Student: How does a binder cover an exposed hydrophobic patch while also accommodating the charges around it? That is the problem on RNA 2',3'-cyclic phosphodiesterase from Nannocystis, where the site spans a helix bearing acidic residues, neighbouring strands and loops bearing basic ones.

The target is: MPRLFIGIDLPEGVDDHLEMMCYGLPEARWEGADKFHLTLRFIGEVDGRVHREIVDALQELDSPSFMLGLKGMGVFPPRGVPTSVWAGLADPGPVIALRQKVDACLRKVPDVPPDPRKFTPHVTIARVGDCELDDVMVYLTEHALMRTELFPVERVLLFSSTKTHRGSAYRIEAAFPLRPV

The starting minibinder is: MDFEKMSNEELLERMRELAPEVKRLAKERGEELILDKSLFSDDGASNPDFALFMKFSVKAIQEKYGLSMREAVKFFRKAYKPENAKELAEIFIQ

In silico complex, binder last:
């Protein structure tokens, strides 16, 4: 069964900007332009009934649209051996508020439990678990001043992810508009 | 400089000596580097300002001790570890 997650896609100009950063780190596994996204909430594998309940619950999402920009770089995990590097947000407040609204909708779906993990909004650039630690740290230093122009966030997407021999393939299952402001 | 053989206390004393330079470098570039407890917590590298903090720390290390980029990154990484979180916060936030 495909894995579901809720997120925000990025405009082509931002994808292009991030794609230009996808070099100079040996053994990195780059996400690539057609996979960049901001995850609001992981869900995982669900059956068709739960999938429909999620879509129905998200129809009730009522949250304003906003402008978003990417800024800065980080890693997961924050200490020890990094496994991913990511771009941060210039102003995470509206995204955090949107995540709270999404979680409120999902509370109406009993088979989707709350996610207790701290929400750190980010856009993954690469998986770096096979990289030398010092190479990762140099990469972060070189891109520490990264920022993009602001872009509008006007919808939330339900994605499915399936594994292929070339990695994960993402599909948009549904879209939920945000309120114009 | 042979930072590989420094004790943890020596590494922290060097970071204390570097702290004014780190703050100066960030300010001179016009970058808003917010030095607060989140940078020095267990999830500090999840702070989006972490890479900026590391950038200016590495630059200060290079300038003060004449180290290469890779040497300065190693120095920073040895000093910036969970055991040092409290003392690094005291050094950089004050």
């Amino acid at each position: 069964m495909p894995r579901l997650f809720i997120g925000i896609d990025l405009p082509e100009g931002v994808d292009d900007h991030l794609e230009m950063m996808c070099y100079g780190l040996p053994e990195a596994r780059w996400e690539g332009a057609d996979k960049f996204h901001l995850t609001l909430r992981f869900i995982g594998e669900v059956d068709g009934r739960v999938h429909r309940e999620i879509v129905d619950a998200l129809q009730e999402l009522d949250s304003p649209s906003f402008m978003l920009g990417l800024k800065g770089m980080g890693v997961f995990p924050p200490r020890g051996v990094p496994t991913s590097v990511w771009a941060g947000l210039a102003d995470p407040g509206p995204v955090i508020a949107l995540r709270q609204k999404v979680d409120a909708c999902l509370r109406k779906v009993p088979d989707v439990p709350p996610d207790p993990r701290k929400f750190t909004p980010h856009v993954t650039i690469a998986r770096v678990g096979d990289c030398e630690l010092d190479d990762v740290m140099v990469y972060l230093t070189e891109h520490a001043l990264m920022r993009t122009e602001l872009f509008p966030v006007e919808r939330v997407l339900l994605f499915s992810s399936t594994k292929t021999h070339r990695g994960s393939a993402y599909r948009i299952e549904a879209a939920f508009p945000l309120r114009p402001v | 400089m042979d930072f590989e053989k420094m004790s943890n206390e020596e590494l922290l004393e060097r970071m204390r000596e570097l702290a004014p330079e780190v703050k100066r470098l960030a300010k001179e570039r016009g970058e808003e580097l917010i030095l607060d407890k989140s940078l020095f917590s267990d999830d500090g590298a999840s702070n989006p300002d972490f890479a900026l903090f590391m950038k200016f720390s590495v630059k200060a290390i290079q300038e003060k001790y004449g180290l290469s980029m890779r040497e300065a990154v190693k120095f920073f990484r040895k000093a910036y570890k969970p055991e040092n979180a409290k003392e690094l916060a005291e050094i950089f936030i004050q």

Tutor: The binder starts with a loop against target V75 to R79, helix 2 over target M137 to L145, and helix 3 beside target D134 and D135. All the structures and outcomes we discuss are computed predictions, and none comes from an experiment.

Student: What does F40D+R70Y+Y80E do?

Tutor: The modelled interaction stays about the same, so the starting design remains the incumbent, the best so far. On helix 3, tyrosine replaces a salt bridge to target D135 with a hydrogen bond and packing against D134, D135 and V138. Neither new loop acid makes steady contact, and binder A45 loses its backbone hydrogen bond to target V75.

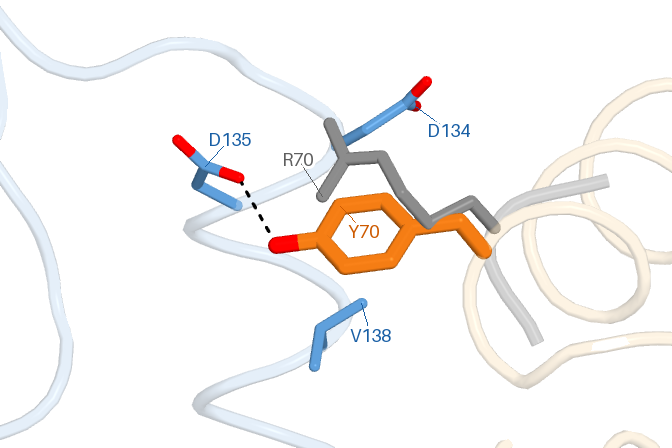
R70Y is shown by target D134, D135 and V138, with the old side chain gray, the new one orange and target residues blue. The close-ups each come from a single predicted structure, whose polar contacts are dashed; the text goes by what most predictions agree on, which may be fewer bonds.

Student: And K81Q?

Tutor: There is no appreciable change in the prediction. This loop lysine only grazes target R79, so little is lost when glutamine makes no lasting contact.

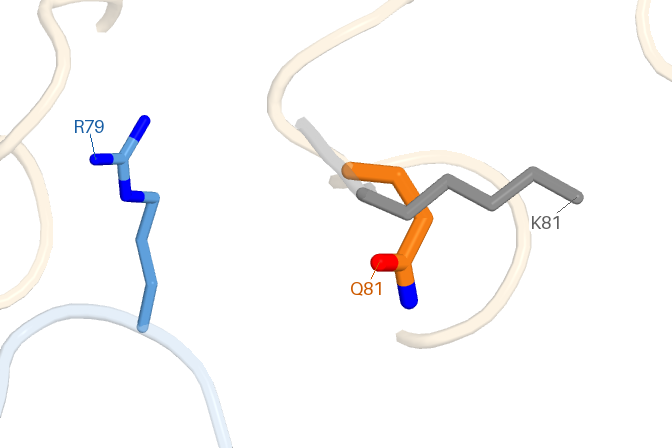
K81Q is shown with target R79.

Student: What about A51M, in helix 2?

Tutor: The modelled interaction gets weaker. Methionine keeps alanine's contacts with target M73, L140 and A144 and adds G74, but the backbone bond from binder A45 to target V75 disappears. The extra bulk may displace the nearby loop.

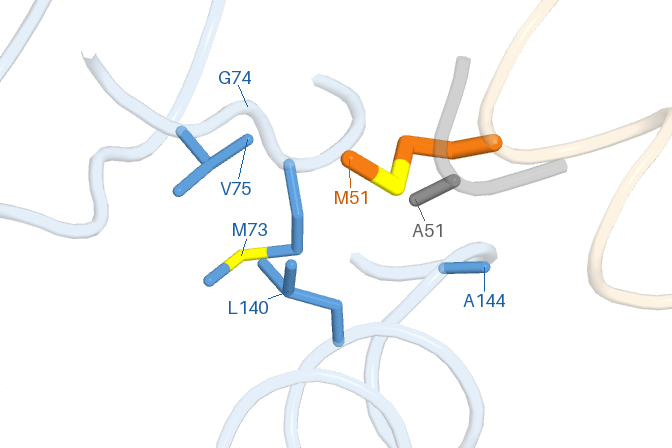
A51M is shown among target M73, G74, L140 and A144.

Student: How does M54F+R77N fare?

Tutor: It makes the modelled interaction far weaker, and the binder cannot be placed reliably. In the incumbent, M54 lies against target M137 and L140, while R77 pairs with target D134. Without new contacts to inspect, neither mutation can be singled out.

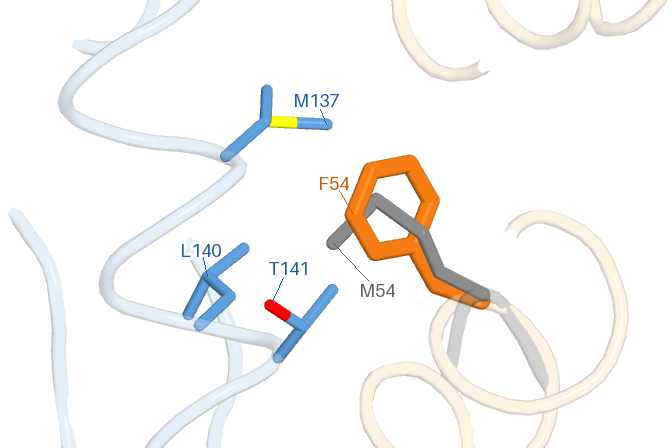
M54F is shown with target M137, L140 and T141.

Student: What happens with A45L, in the loop?

Tutor: The modelled interaction gets stronger, and this mutant becomes the incumbent. Alanine rests on target P78, whereas leucine covers both V75 and P78, probably burying more nonpolar surface. Its backbone bond to V75 goes, but binder S46 now hydrogen-bonds to that backbone.

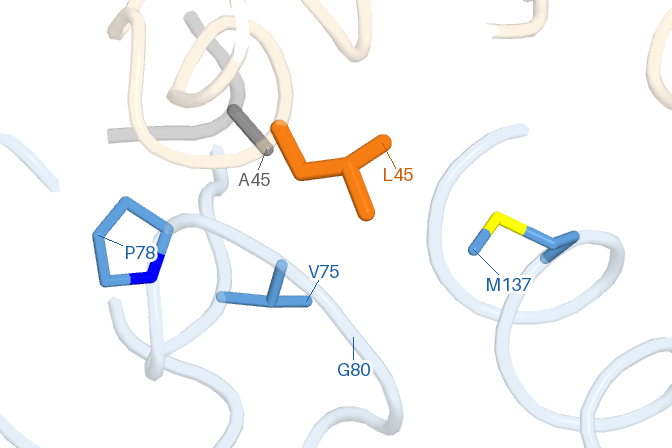
A45L is shown with target V75, P78, G80 and M137.

Student: Building on that, what about S46I+P48I+R70E?

Tutor: That weakens the modelled interaction. Binder I46 trades serine's bond to target V75 for a backbone bond to P78, and binder I48 reaches target W86. Binder E70 loses the salt bridge to target D135 and may repel it, though the effects cannot be separated.

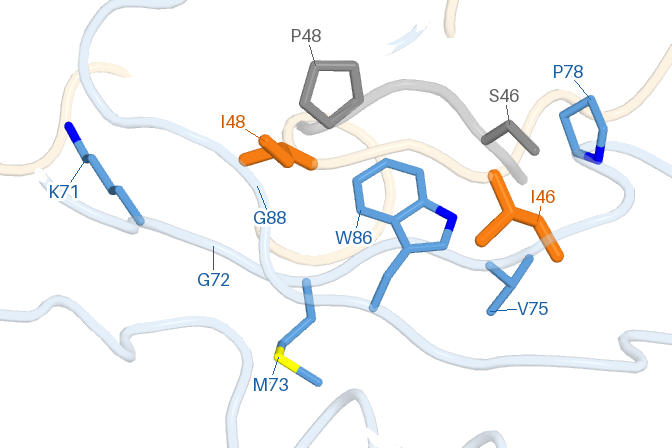
S46I+P48I is shown with target G72, V75, P78, W86 and G88.

Student: And E31Q+R70Y+K74Y?

Tutor: The modelled interaction becomes much weaker. Salt bridges from binder E31 to target R147 and from binder R70 to target D135 both vanish, although Y70 still hydrogen-bonds there. Binder Y74 hardly reaches target D134. Losing several complementary charges together may be the cost.

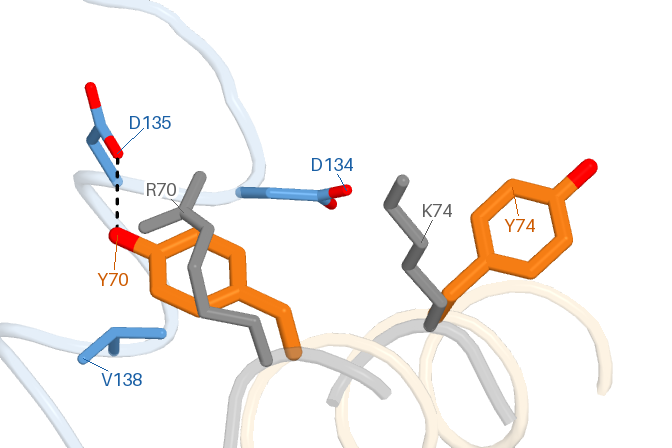
R70Y+K74Y is shown with target D134, D135 and V138.

Student: What comes of D42W+S46L+M54V?

Tutor: A weaker modelled interaction. Tryptophan lies against target R79 much as aspartate does. Leucine cannot supply serine's hydrogen bond to target V75, and the shorter valine keeps target M137 but loses L140. Either loss could matter, despite new contacts nearby.

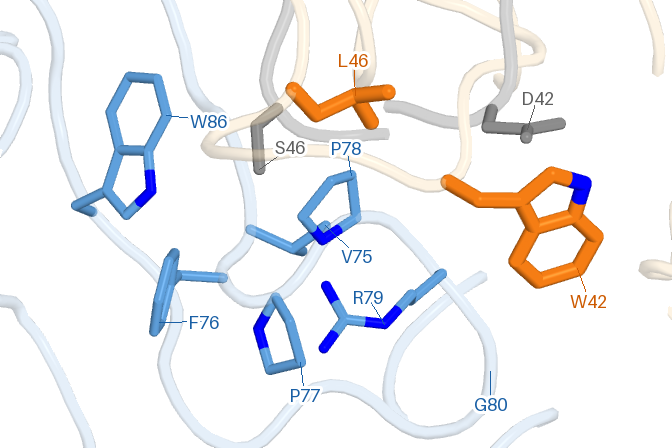
D42W+S46L is shown with target V75, P78, R79 and W86.

Student: How about D43L+L52F+R77A?

Tutor: This mutant's modelled interaction is far weaker, with no trustworthy arrangement to explain why. The original residues touch target P78, L145 and D134, respectively. As with the R77N mutant, a long side chain at binder position 77 is shortened, which is suggestive but not conclusive.

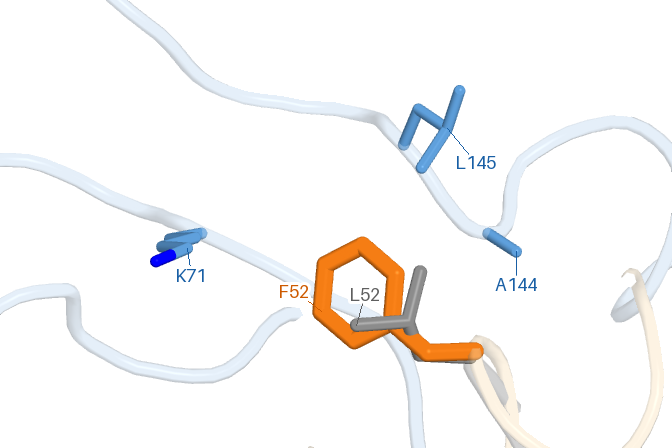
L52F is shown with target K71, A144 and L145.

Student: What does S46N+K55F give?

Tutor: The predicted strength holds roughly level. Asparagine stays against target F76 and P78 without the bond to V75. Phenylalanine covers target T141, A144 and L145 just as lysine does, suggesting that lysine's hydrocarbon stretch does much of its work.

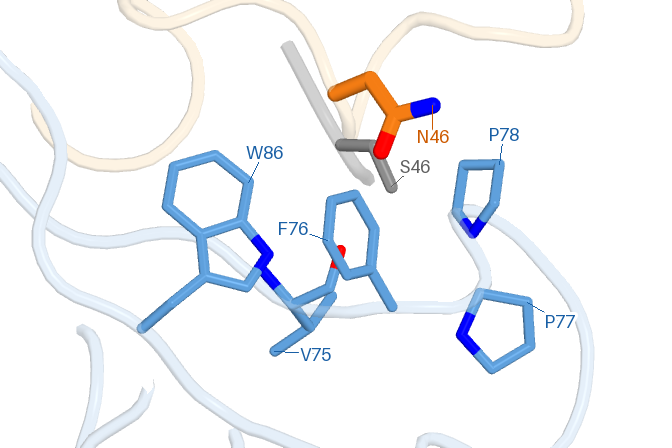
S46N is shown with target V75, F76 and P78.

Student: And E31Q+L52F?

Tutor: Here the modelled interaction weakens. Phenylalanine extends from target L145 to K71 and A144, while glutamine keeps touching L145 but loses the salt bridge to target R147. The lost charge, the larger ring or both could be responsible.

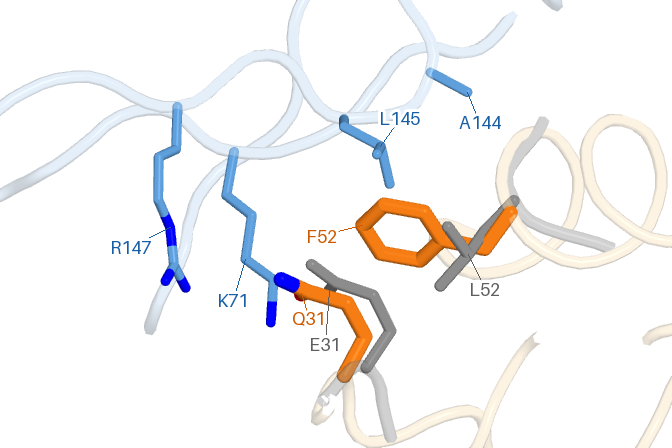
E31Q+L52F is shown with target K71, A144, L145 and R147.

Student: What about S46W+R70N?

Tutor: The modelled interaction weakens sharply. Tryptophan reaches target W86, T120 and H122 but gives up the hydrogen bond to V75, and asparagine loses the salt bridge to target D135. The added aromatic contact apparently cannot compensate.

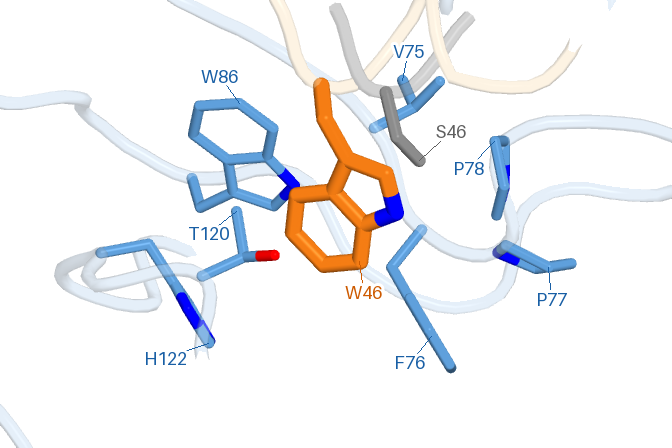
S46W is shown with target V75, F76, W86, T120 and H122.

Student: How does M69K+R77M, in helix 3, turn out?

Tutor: It strengthens the modelled interaction, and both mutations join A45L in the incumbent. Binder position 77 leaves target L133 and D134 for nonpolar contact with M137, while binder K74 takes over the D134 salt bridge. Binder K69 only brushes target V138 and T141, where methionine sits more closely. Binder L45 and K55 also gain bonds to the target backbone, so the credit belongs to the pair.

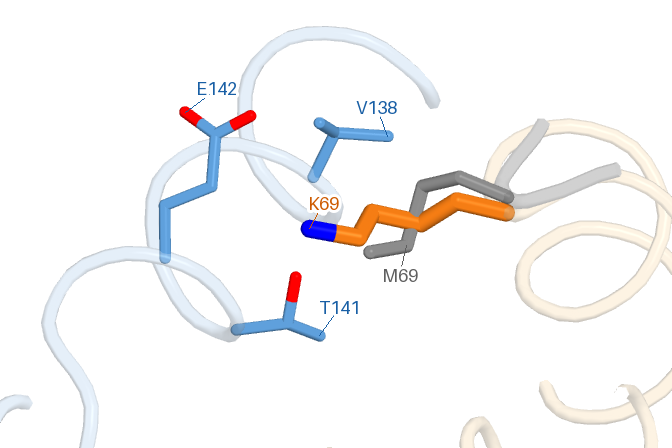
M69K is shown with target V138, T141 and E142.

Student: What does L45K do from there?

Tutor: The modelled interaction gets weaker. Lysine still touches target V75 and P78, but loses the backbone bond to P78. A charged side chain probably suits this nonpolar spot less well.

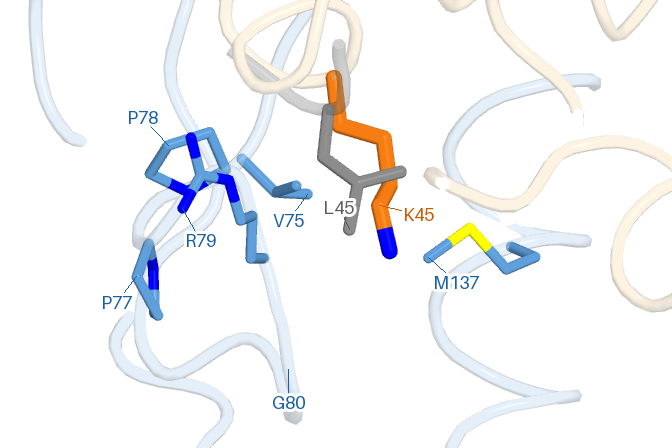
L45K is shown with target V75, P78 and M137.

Student: And K55Q+V58H, in helix 2?

Tutor: Together they weaken the modelled interaction. Histidine adds a hydrogen bond to target T141, which valine only skims. Glutamine keeps the bond to that residue's backbone but loses packing against target T141 and L145, so reduced nonpolar coverage may outweigh the gain.

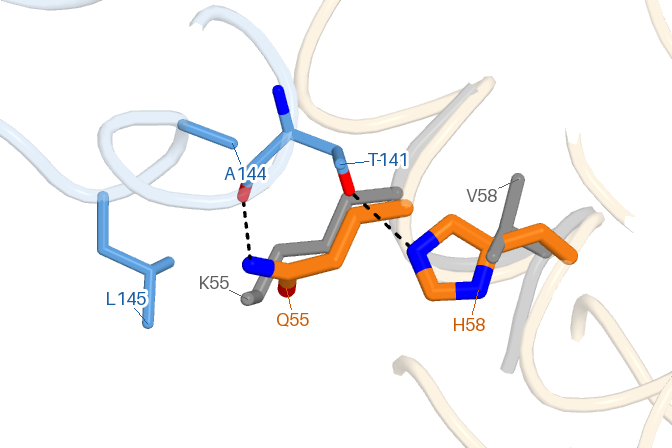
K55Q+V58H is shown with target T141, A144 and L145.

Student: What happens with D43E?

Tutor: The modelled interaction is essentially unchanged, and the incumbent stays. The longer acid moves its salt bridge from target R79 to K118, apparently an even trade.

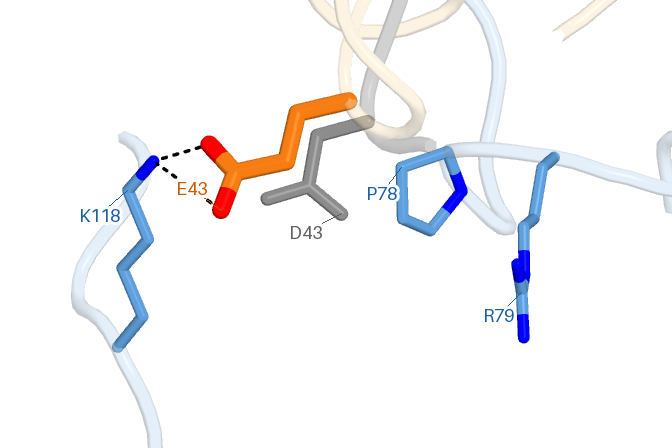
D43E is shown with target P78, R79 and K118.

Student: And D42E+D43E+M54L?

Tutor: The modelled interaction grows stronger, and all three are carried forward. Binder E42 eases away from target R79, to which the binder's S41 backbone now bonds, and binder E43 pairs with target K118. Leucine retains methionine's contacts with target M137, L140 and T141. Since D43E alone is neutral, the other mutations probably contribute, but the contacts don't settle how.

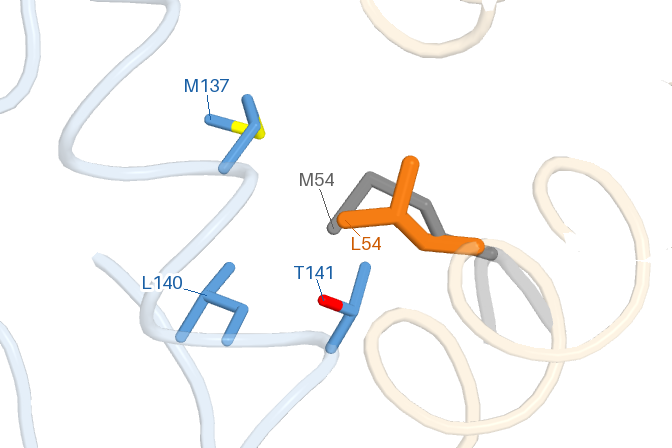
M54L is shown with target M137, L140 and T141.

Student: What does L45A do in this setting?

Tutor: Restoring alanine makes the modelled interaction weaker. It still touches target P78, but loses packing against V75 and M137 and the backbone bonds to V75 and P78. This supports a role for leucine's reach.

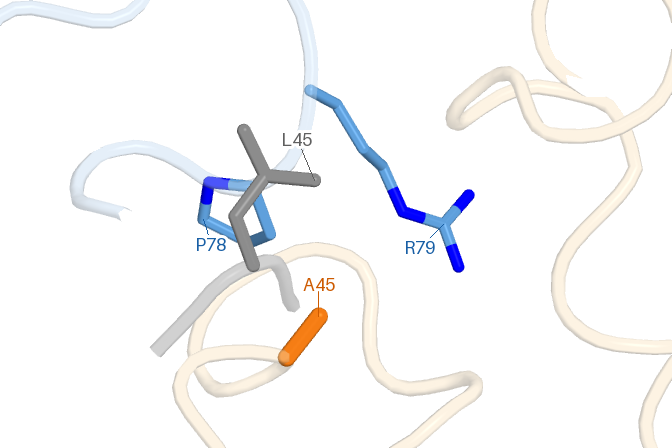
L45A is shown with target P78 and R79, the old binder laid onto the new pose.

Student: Which design comes out best overall?

Tutor: The one carrying D42E+D43E+A45L+M54L+M69K+R77M. Its modelled interaction is far stronger than the starting design's, and its interface is predicted with confidence.

Its sequence is: MDFEKMSNEELLERMRELAPEVKRLAKERGEELILDKSLFSEEGLSNPDFALFLKFSVKAIQEKYGLSKREAVKFFMKAYKPENAKELAEIFIQ

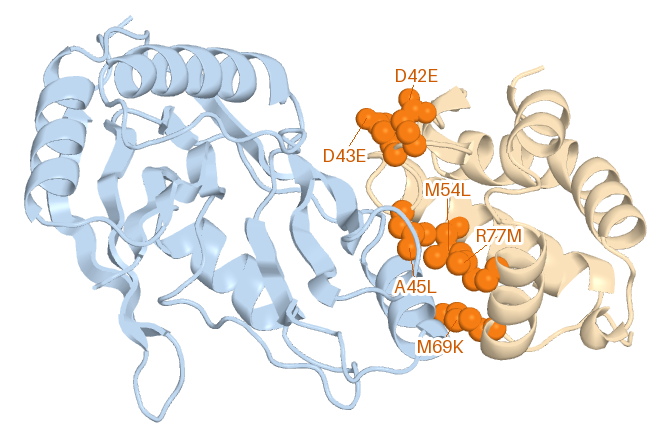
The final complex has the target in pale blue and the binder in pale orange, with side chains that differ from the start as orange spheres.

Student: So what does this target want from a binder?

Tutor: The predictions favor a nonpolar centre with moderately sized side chains. The clearest case is leucine at binder position 45, against target V75, P78 and M137, where alanine and lysine both do worse. Binder F50, L54 and M77 also gather around target M137, though their separate contributions are untested. Binder position 51 prefers alanine to methionine, and 55 seems to need enough hydrocarbon to cover target T141 to L145.

Around that centre, they favor a small polar residue at binder position 46 and complementary charges: binder R70 and K74 facing target D135 and D134, and an acid at binder position 43 facing target K118 or R79. They argue against bulk at binder position 46, shortening 54 or 77, and removing the charge of binder E31 or several rim charges at once, although those warnings all come from combined mutations.